How does a binder grip a surface made largely of flexible, oily side chains? This site on a DUF4412 domain-containing protein from Alcaligenaceae is rich in methionine, mixed with aromatic rings and scattered charges, so a partner must cover nonpolar groups without stranding polar ones.

The target sequence is: MNHLSLAMRAVLLTVTLSPLYAWAAGTATITIGGDSNTMSWLNSNTIRFDMPSTDGSYMISRDGKAYMVSTEAAGGMPPVMEIGGMMQGFSEAVNSDEGGKTSPLAMRITAINAIGKKETVAGIDGEVYELTTTDQQGKSQTMQAVLTDDPLAIEMTDAYLALSETMVGAERVAEFKNALSEGKRGLLRMGDDMVVQSIAANPPTADSFELPSKPVNMGDMMRKMMKQSQ

The starting binder, a nanobody, is: QVQLVESGGGLVQAGGSLRLSCAASRSNVRIISFGWYRQAPGKQRELVADINIKGSTNYADSVKGRFTIARDNAKNTAYLQMNSLKPEDTAVYYCNAFRYNGVPGWLWGQGTQVTVSS

Folding the sequences together gives this model.
Amino acid sequence: MNHLSLAMRAVLLTVTLSPLYAWAAGTATITIGGDSNTMSWLNSNTIRFDMPSTDGSYMISRDGKAYMVSTEAAGGMPPVMEIGGMMQGFSEAVNSDEGGKTSPLAMRITAINAIGKKETVAGIDGEVYELTTTDQQGKSQTMQAVLTDDPLAIEMTDAYLALSETMVGAERVAEFKNALSEGKRGLLRMGDDMVVQSIAANPPTADSFELPSKPVNMGDMMRKMMKQSQ
Amino acid sequence: QVQLVESGGGLVQAGGSLRLSCAASRSNVRIISFGWYRQAPGKQRELVADINIKGSTNYADSVKGRFTIARDNAKNTAYLQMNSLKPEDTAVYYCNAFRYNGVPGWLWGQGTQVTVSS
């Protein structure tokens, strides 16, 4: 009994002191809501998301906060804005699932079942699952997802969820992770709403993740811009 | 992919009214906020009004009491009702939107001319 208790204590101590795995870091091209985007990451605290379908904006997630970096488009907006505070104020609207349409995290997944089919996405072999989703009115529908145990796809998924946590909150991300816990953890496709187009262990240099200037709070910036219109 | 389409501009006499519309071209995106901006010749672009997804609004002091912003979330459309128009309101009016569909981002319309004659 004492030897088993000591061995269990040693194993638990070793597990708590060791990281689960080292991050390979990478870049992925992901279609979300019909728009092509590029996500790059070093780890869960250092993420860049390029959105060419916007005014050349990109996002940096760093140290638990999300920043929008913009060229100065029309209207004289500051180049770097912290956006997580505004998104937190609208978390119910952001997280609502209006028929499972526009964002993986807007869906409330209530069931996940393997259907015994395989699908290759971005050159990565995955398994097809049927997801049951429910909107805020309790209406259910189904969609397919392709999940994989490929380590780089898992890392990409973890990076995307870490980025999303700064905007939709930790509880919603945990609900999403828990809903997928009976499947493989790497998300390659979720219906037509999200599809990985490419993925590689080739991150840009660390300088690409630096903020180019001091961030401004988005709510404070909007109030300031309205006063300047006088 | 997603576009903002403005309409409703034109020529109007001082004291008159116009209603601008701004519609997102797709319904599969969530618009967190809409904003109307304007730029008169030789002036910097200025924010006129904004409205968030919960319906909360802000207005520039120069338009308070004359302009009303509204949104229709089902149609992804914002409206700017402009009453008691003045020659000083003459400008190109631009819609913008902050959207989220798993990825946040700004969208801008191409602008619509409003001309208020004396």

All structures here are models, and the effects on binding are predicted from them rather than measured. Numbering is sequential along each chain, not by an antibody scheme. Each round makes substitutions in the reference, the best binder so far.

What happens with Arg30Ile in the binding loop CDR1, plus Asn52Gly and Tyr59Phe in CDR2?

Result: Predicted binding is essentially unchanged, so the starting design remains the reference. Arg30's salt bridge to target Glu98 and hydrogen bonds to Ser96 give way to isoleucine packing against target Ala93 and Thr102, while Gly52 loses target Phe90. Gains and losses may cancel.

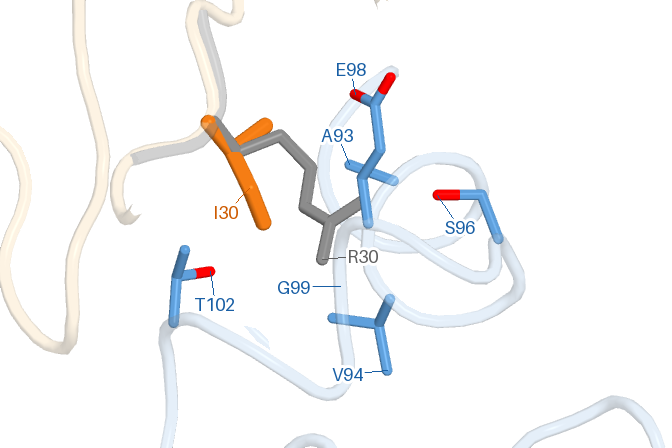
Arg30Ile near target Ala93, Ser96, Glu98 and Thr102, with the old side chain gray, the new orange and the target blue. Here and below, any dashes link polar atoms that lie close in one sampled model; the text follows the consensus of the predictions, so the two can differ.

How do Ile53Leu in CDR2 and Tyr100Ala in CDR3 fare?

Result: Predicted binding is far weaker. In the reference, Ile53 rests against target Phe90 and Ala93, and Tyr100 against target Met87, Val94 and Val168. Removing the ring plausibly leaves a hydrophobic gap, but the variant cannot be placed reliably.

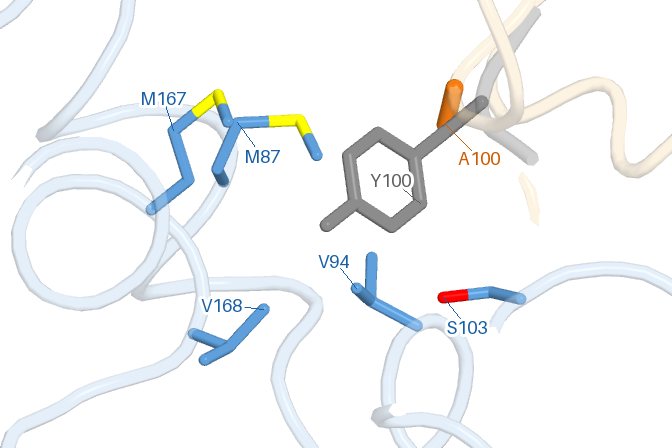
Tyr100Ala, overlaid on the reference pose, near target Met87, Val94 and Val168.

What about Asn28Tyr, Ile53Gly and Gly102Ser, one in each loop?

Result: Predicted affinity falls sharply, and the binder's position becomes uncertain. Asn28 makes little contact, but glycine removes Ile53's packing side chain, and serine may crowd the backbone hydrogen bond from Gly102 to target Tyr160.

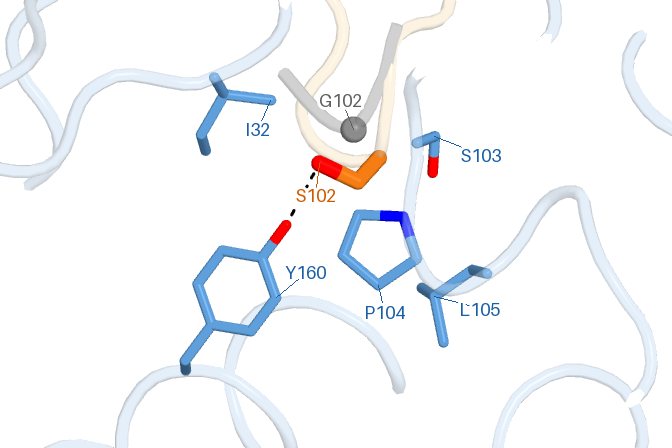
Gly102Ser beside target Ser103, Pro104 and Tyr160.

What follows from Arg30Trp in CDR1 with Val103Ile in CDR3?

Result: Predicted binding is stronger, and this becomes the reference. Tryptophan trades arginine's polar bonds for packing against target Phe90, Val94, Lys101 and Ser103. Ile103 keeps target Phe49 and Met51, leaves Ile32 and reaches Met59 and Leu163. The CDR1 backbone also gains hydrogen bonds to target Lys101. Broader nonpolar contact probably helps, though neither substitution is tested alone.

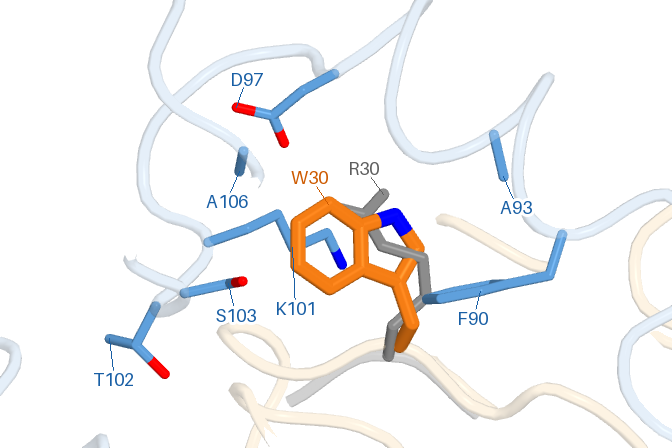
Arg30Trp among target Phe90, Ala93, Lys101 and Ser103.

Where do Ile32Trp in CDR1, Ile53Phe in CDR2 and Trp106Leu in CDR3 lead?

Result: The variant comes out far behind in the prediction, with no dependable structure. Both isoleucines lie against target Phe90, where rings may not fit, and leucine may cover less of target Met68, Met77 and Met86.

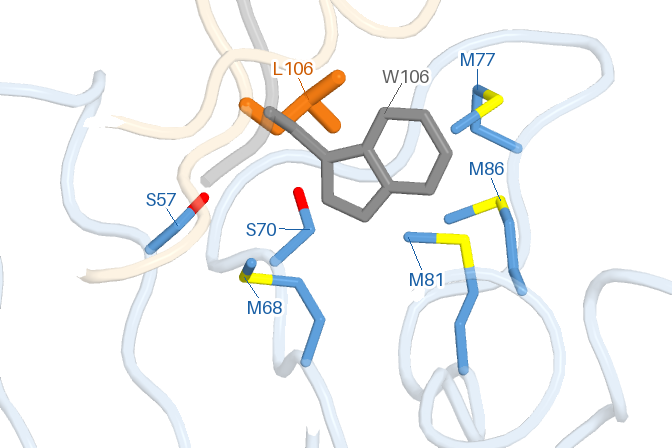
Trp106Leu facing target Met68, Met77, Met81 and Met86.

What do Ser27Asp in CDR1 and Ile103Gly do?

Result: Predicted binding is about the same, and neither is kept. Asp27 loses the backbone hydrogen bond to target Lys101, and Gly103 only grazes target Phe49 and Met51. New packing elsewhere, including binder Phe98 against target Met218, may compensate, but the contacts do not fully explain this tolerance.

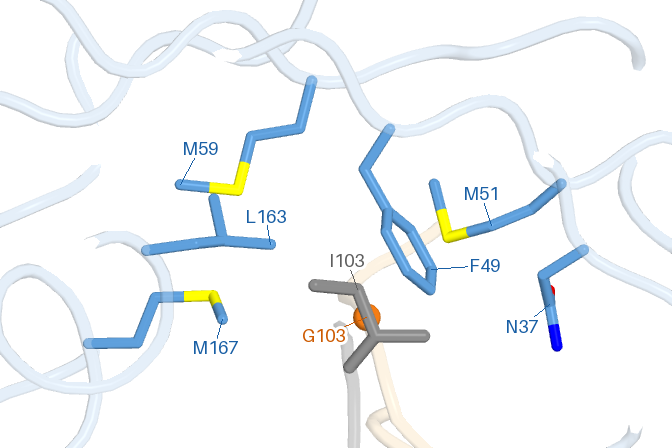
Ile103Gly near target Phe49, Met51, Met59 and Leu163.

And Ile32Ser on its own?

Result: Predicted binding is greatly reduced, with no trustworthy placement. The binder's Ile32 sits against target Met87 and Phe90, and a small polar serine presumably covers that oily patch poorly. Here the loss belongs to a single substitution.

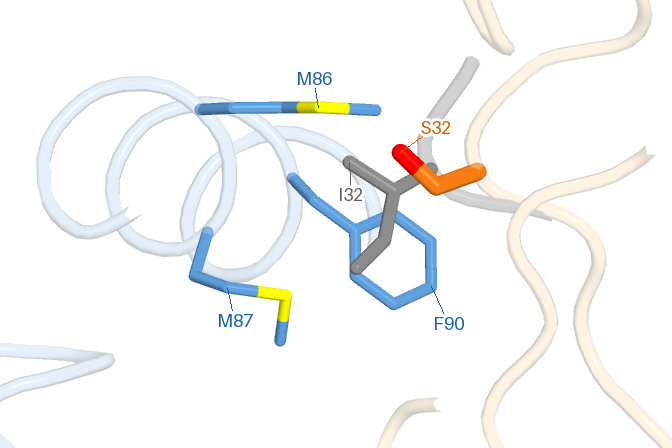
Ile32Ser beside target Met86, Met87 and Phe90.

How does CDR3 respond to Phe98Tyr, Ile103Val and Gly105Arg?

Result: Predicted affinity falls. Arg105 gains a salt bridge to target Asp35, but Val103 retains only target Phe49. Tyr98 keeps target Met68, Ile83, Met86 and Met87, bringing a hydroxyl among nonpolar neighbours. Burying that hydroxyl or accommodating arginine may cost more than the bridge repays.

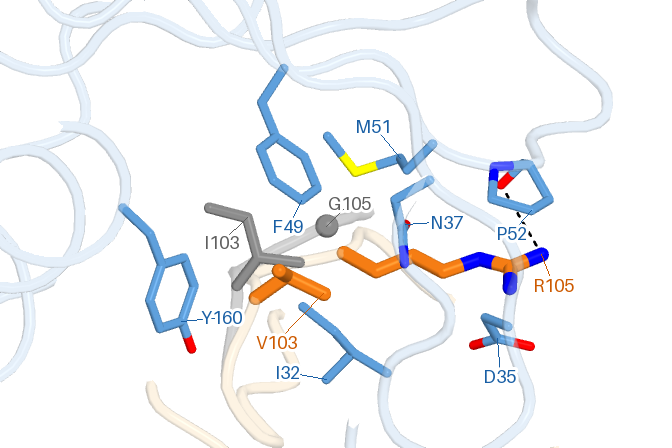
Ile103Val and Gly105Arg near target Asp35, Phe49, Met51 and Pro52.

What does Trp106Phe do alone?

Result: Predicted binding is improved, and Phe106 joins the reference. The smaller ring keeps target Met68 and Met77 and exchanges Met86 for Met81. It may fit these methionines more comfortably while still offering their sulfur atoms an aromatic partner.

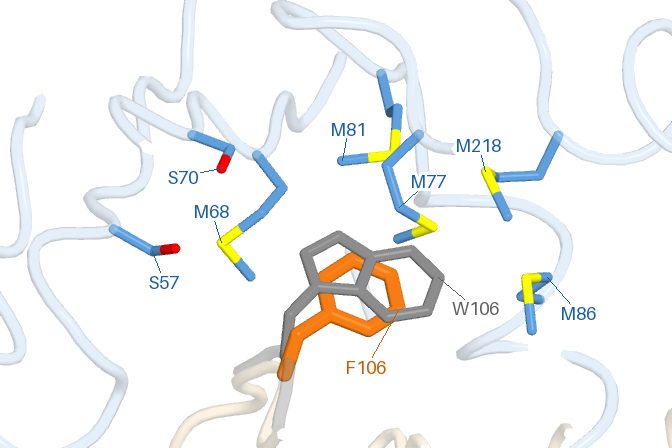
Trp106Phe among target Met68, Met77, Met81 and Met86.

What if Ile32Phe is paired with Tyr100Ile?

Result: The pair scores far below the reference in the prediction, and its geometry is unresolved. Both original residues touch target Met87 and Phe90. The replacements are still hydrophobic, which suggests that shape matters too.

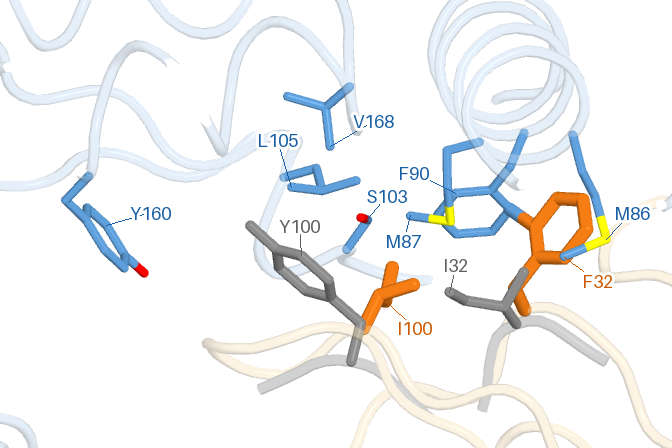
Ile32Phe and Tyr100Ile near target Met87, Phe90 and Val168.

How does Asn101Tyr in CDR3 compare?

Result: Predicted affinity holds roughly level, so the reference stays. Tyrosine gives up a hydrogen bond to the backbone of target Ile32, forms one with target Asp193, and adds packing against target Gly33, Ser103 and Pro104. More contact need not mean stronger predicted binding.

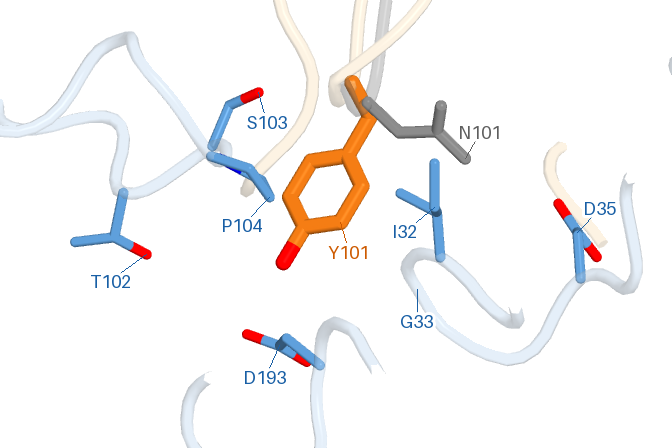
Asn101Tyr beside target Ile32, Gly33, Pro104 and Asp193.

What comes of Gly102Thr with Gly105Phe, both in CDR3?

Result: Predicted binding is much weaker, and no reliable complex emerges. In the reference, Gly102 hydrogen-bonds to target Tyr160, while Gly105 just brushes target Thr54 and Met68. Side chains here may clash or distort the loop.

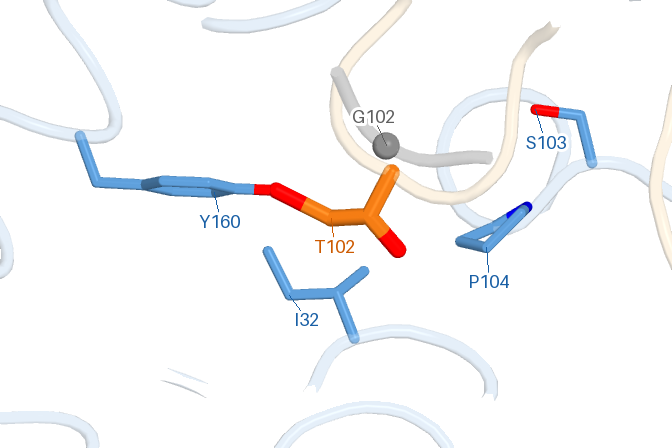
Gly102Thr near target Ile32, Ser103, Pro104 and Tyr160.

What about Ile53Leu together with Phe98Arg?

Result: Predicted affinity falls steeply, leaving the arrangement uncertain. Phe98 nestles against target Ile83, Met86 and Met87, where a charge would probably be costly to bury. Ile53Leu has now accompanied two large losses, so it may contribute.

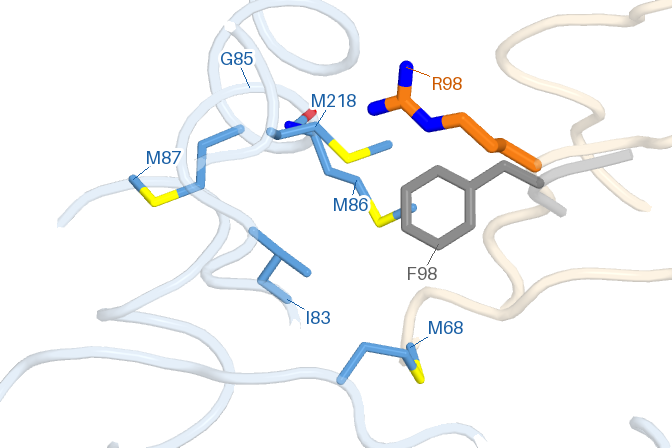
Phe98Arg among target Met68, Ile83, Met86 and Met87.

How do Trp30Arg and Tyr100Ile fare together?

Result: They come out far behind in the prediction, without a credible placement. Both remove rings that touch target Phe90. Since the starting design engages the target with Arg30, suspicion leans toward Tyr100Ile, though it is not isolated.

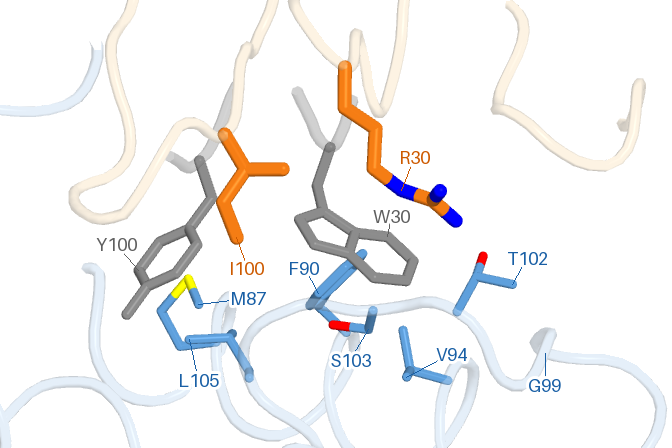
Trp30Arg and Tyr100Ile near target Met87, Phe90 and Val94.

What happens with Asn28Asp in CDR1 and Arg99Tyr in CDR3?

Result: Predicted binding is strongly reduced. Asp28 loses a backbone hydrogen bond to target Thr102, while position 99 makes little contact before or after. Binder Ile103 and Phe106 lose target Met59 and Met81 respectively, hinting at a shifted CDR3, but the contacts hardly explain so large a drop.

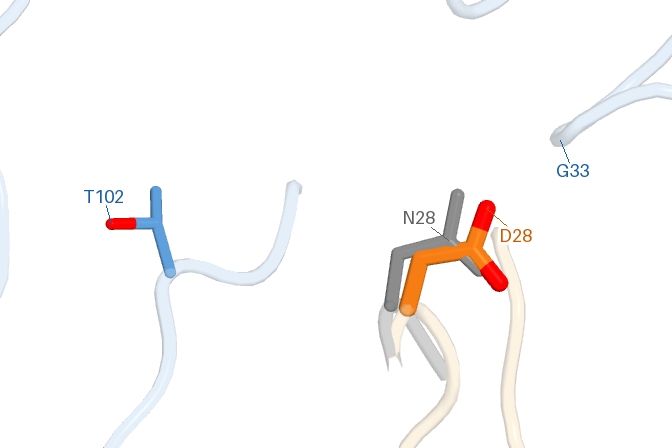
Asn28Asp beside target Gly33 and Thr102.

Where does Asn28Asp lead with Asn101Tyr and Pro104Ala in CDR3?

Result: Predicted affinity rises, and all three enter the reference. Tyr101 again bonds to target Asp193. Asp28 loses the bond to target Thr102, and Ala104 only skims target Met59, Met87 and Met167, where proline packs closely. Meanwhile, binder Tyr100 gains target Met167 and a hydrogen bond to the backbone of target Pro104, and binder Gly102 bonds to target Ser103. Because Asn101Tyr alone is neutral, at least one companion matters; perhaps removing proline lets the loop settle.

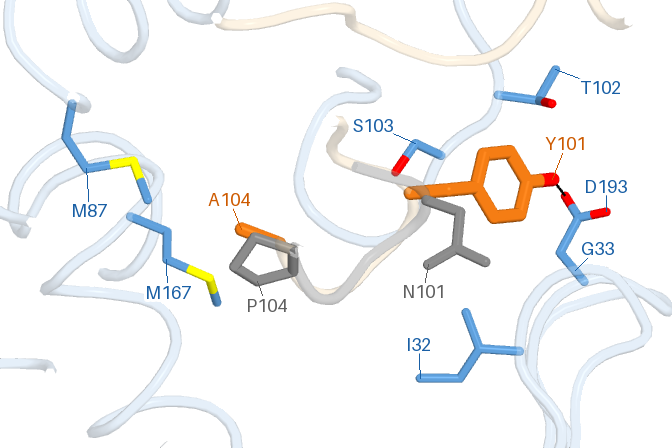
Asn101Tyr and Pro104Ala near target Ile32, Met87, Met167 and Asp193.

What does Tyr100Arg do by itself?

Result: Predicted binding is far weaker, and the complex cannot be modelled with confidence. Tyr100 lies against target Phe90, Met167 and Val168, a nonpolar setting that likely suits a ring much better than a flexible, charged chain.

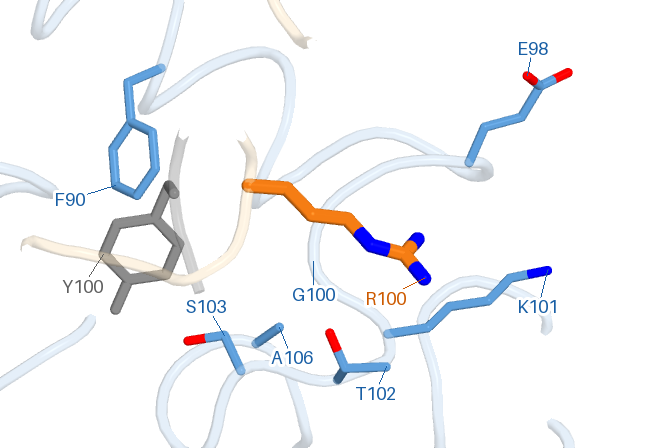
Tyr100Arg near target Phe90, Glu98 and Ser103.

The best design carries Asn28Asp, Arg30Trp, Asn101Tyr, Val103Ile, Pro104Ala and Trp106Phe. It comes out far ahead of the start in the prediction, with moderate confidence in its modelled interface.

Its sequence is: QVQLVESGGGLVQAGGSLRLSCAASRSDVWIISFGWYRQAPGKQRELVADINIKGSTNYADSVKGRFTIARDNAKNTAYLQMNSLKPEDTAVYYCNAFRYYGIAGFLWGQGTQVTVSS

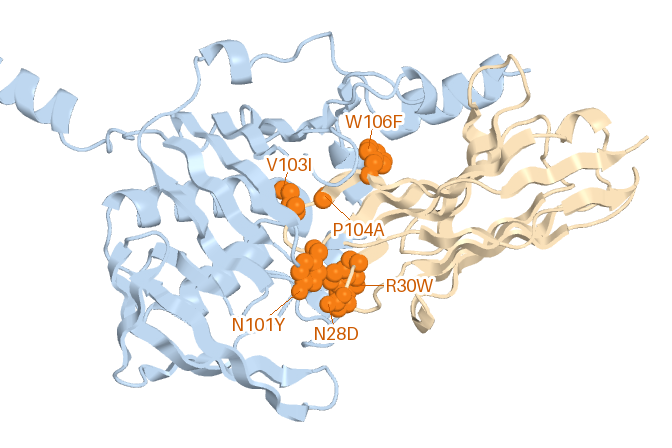
The final complex, with the target pale blue, the binder pale orange and side chains that differ from the start as orange spheres.

What, then, does this target want? The predictions favor well-fitted nonpolar side chains. Binder Trp30, Ile32, Ile53 and Tyr100 gather around target Phe90, while binder Phe98 and Phe106 present rings to the methionines. Single substitutions support isoleucine over serine at 32, tyrosine over arginine at 100, and phenylalanine over tryptophan at 106. Evidence from combinations favors tryptophan at 30, isoleucine at 53, glycine at 102 and 105, and Tyr101 together with Asp28 and Ala104; position 103 appears more forgiving.

The predictions argue against charged or polar replacements at binder positions 32, 98 and 100, bulky rings at 32, loss of the ring at 100, and side chains on the CDR3 glycines.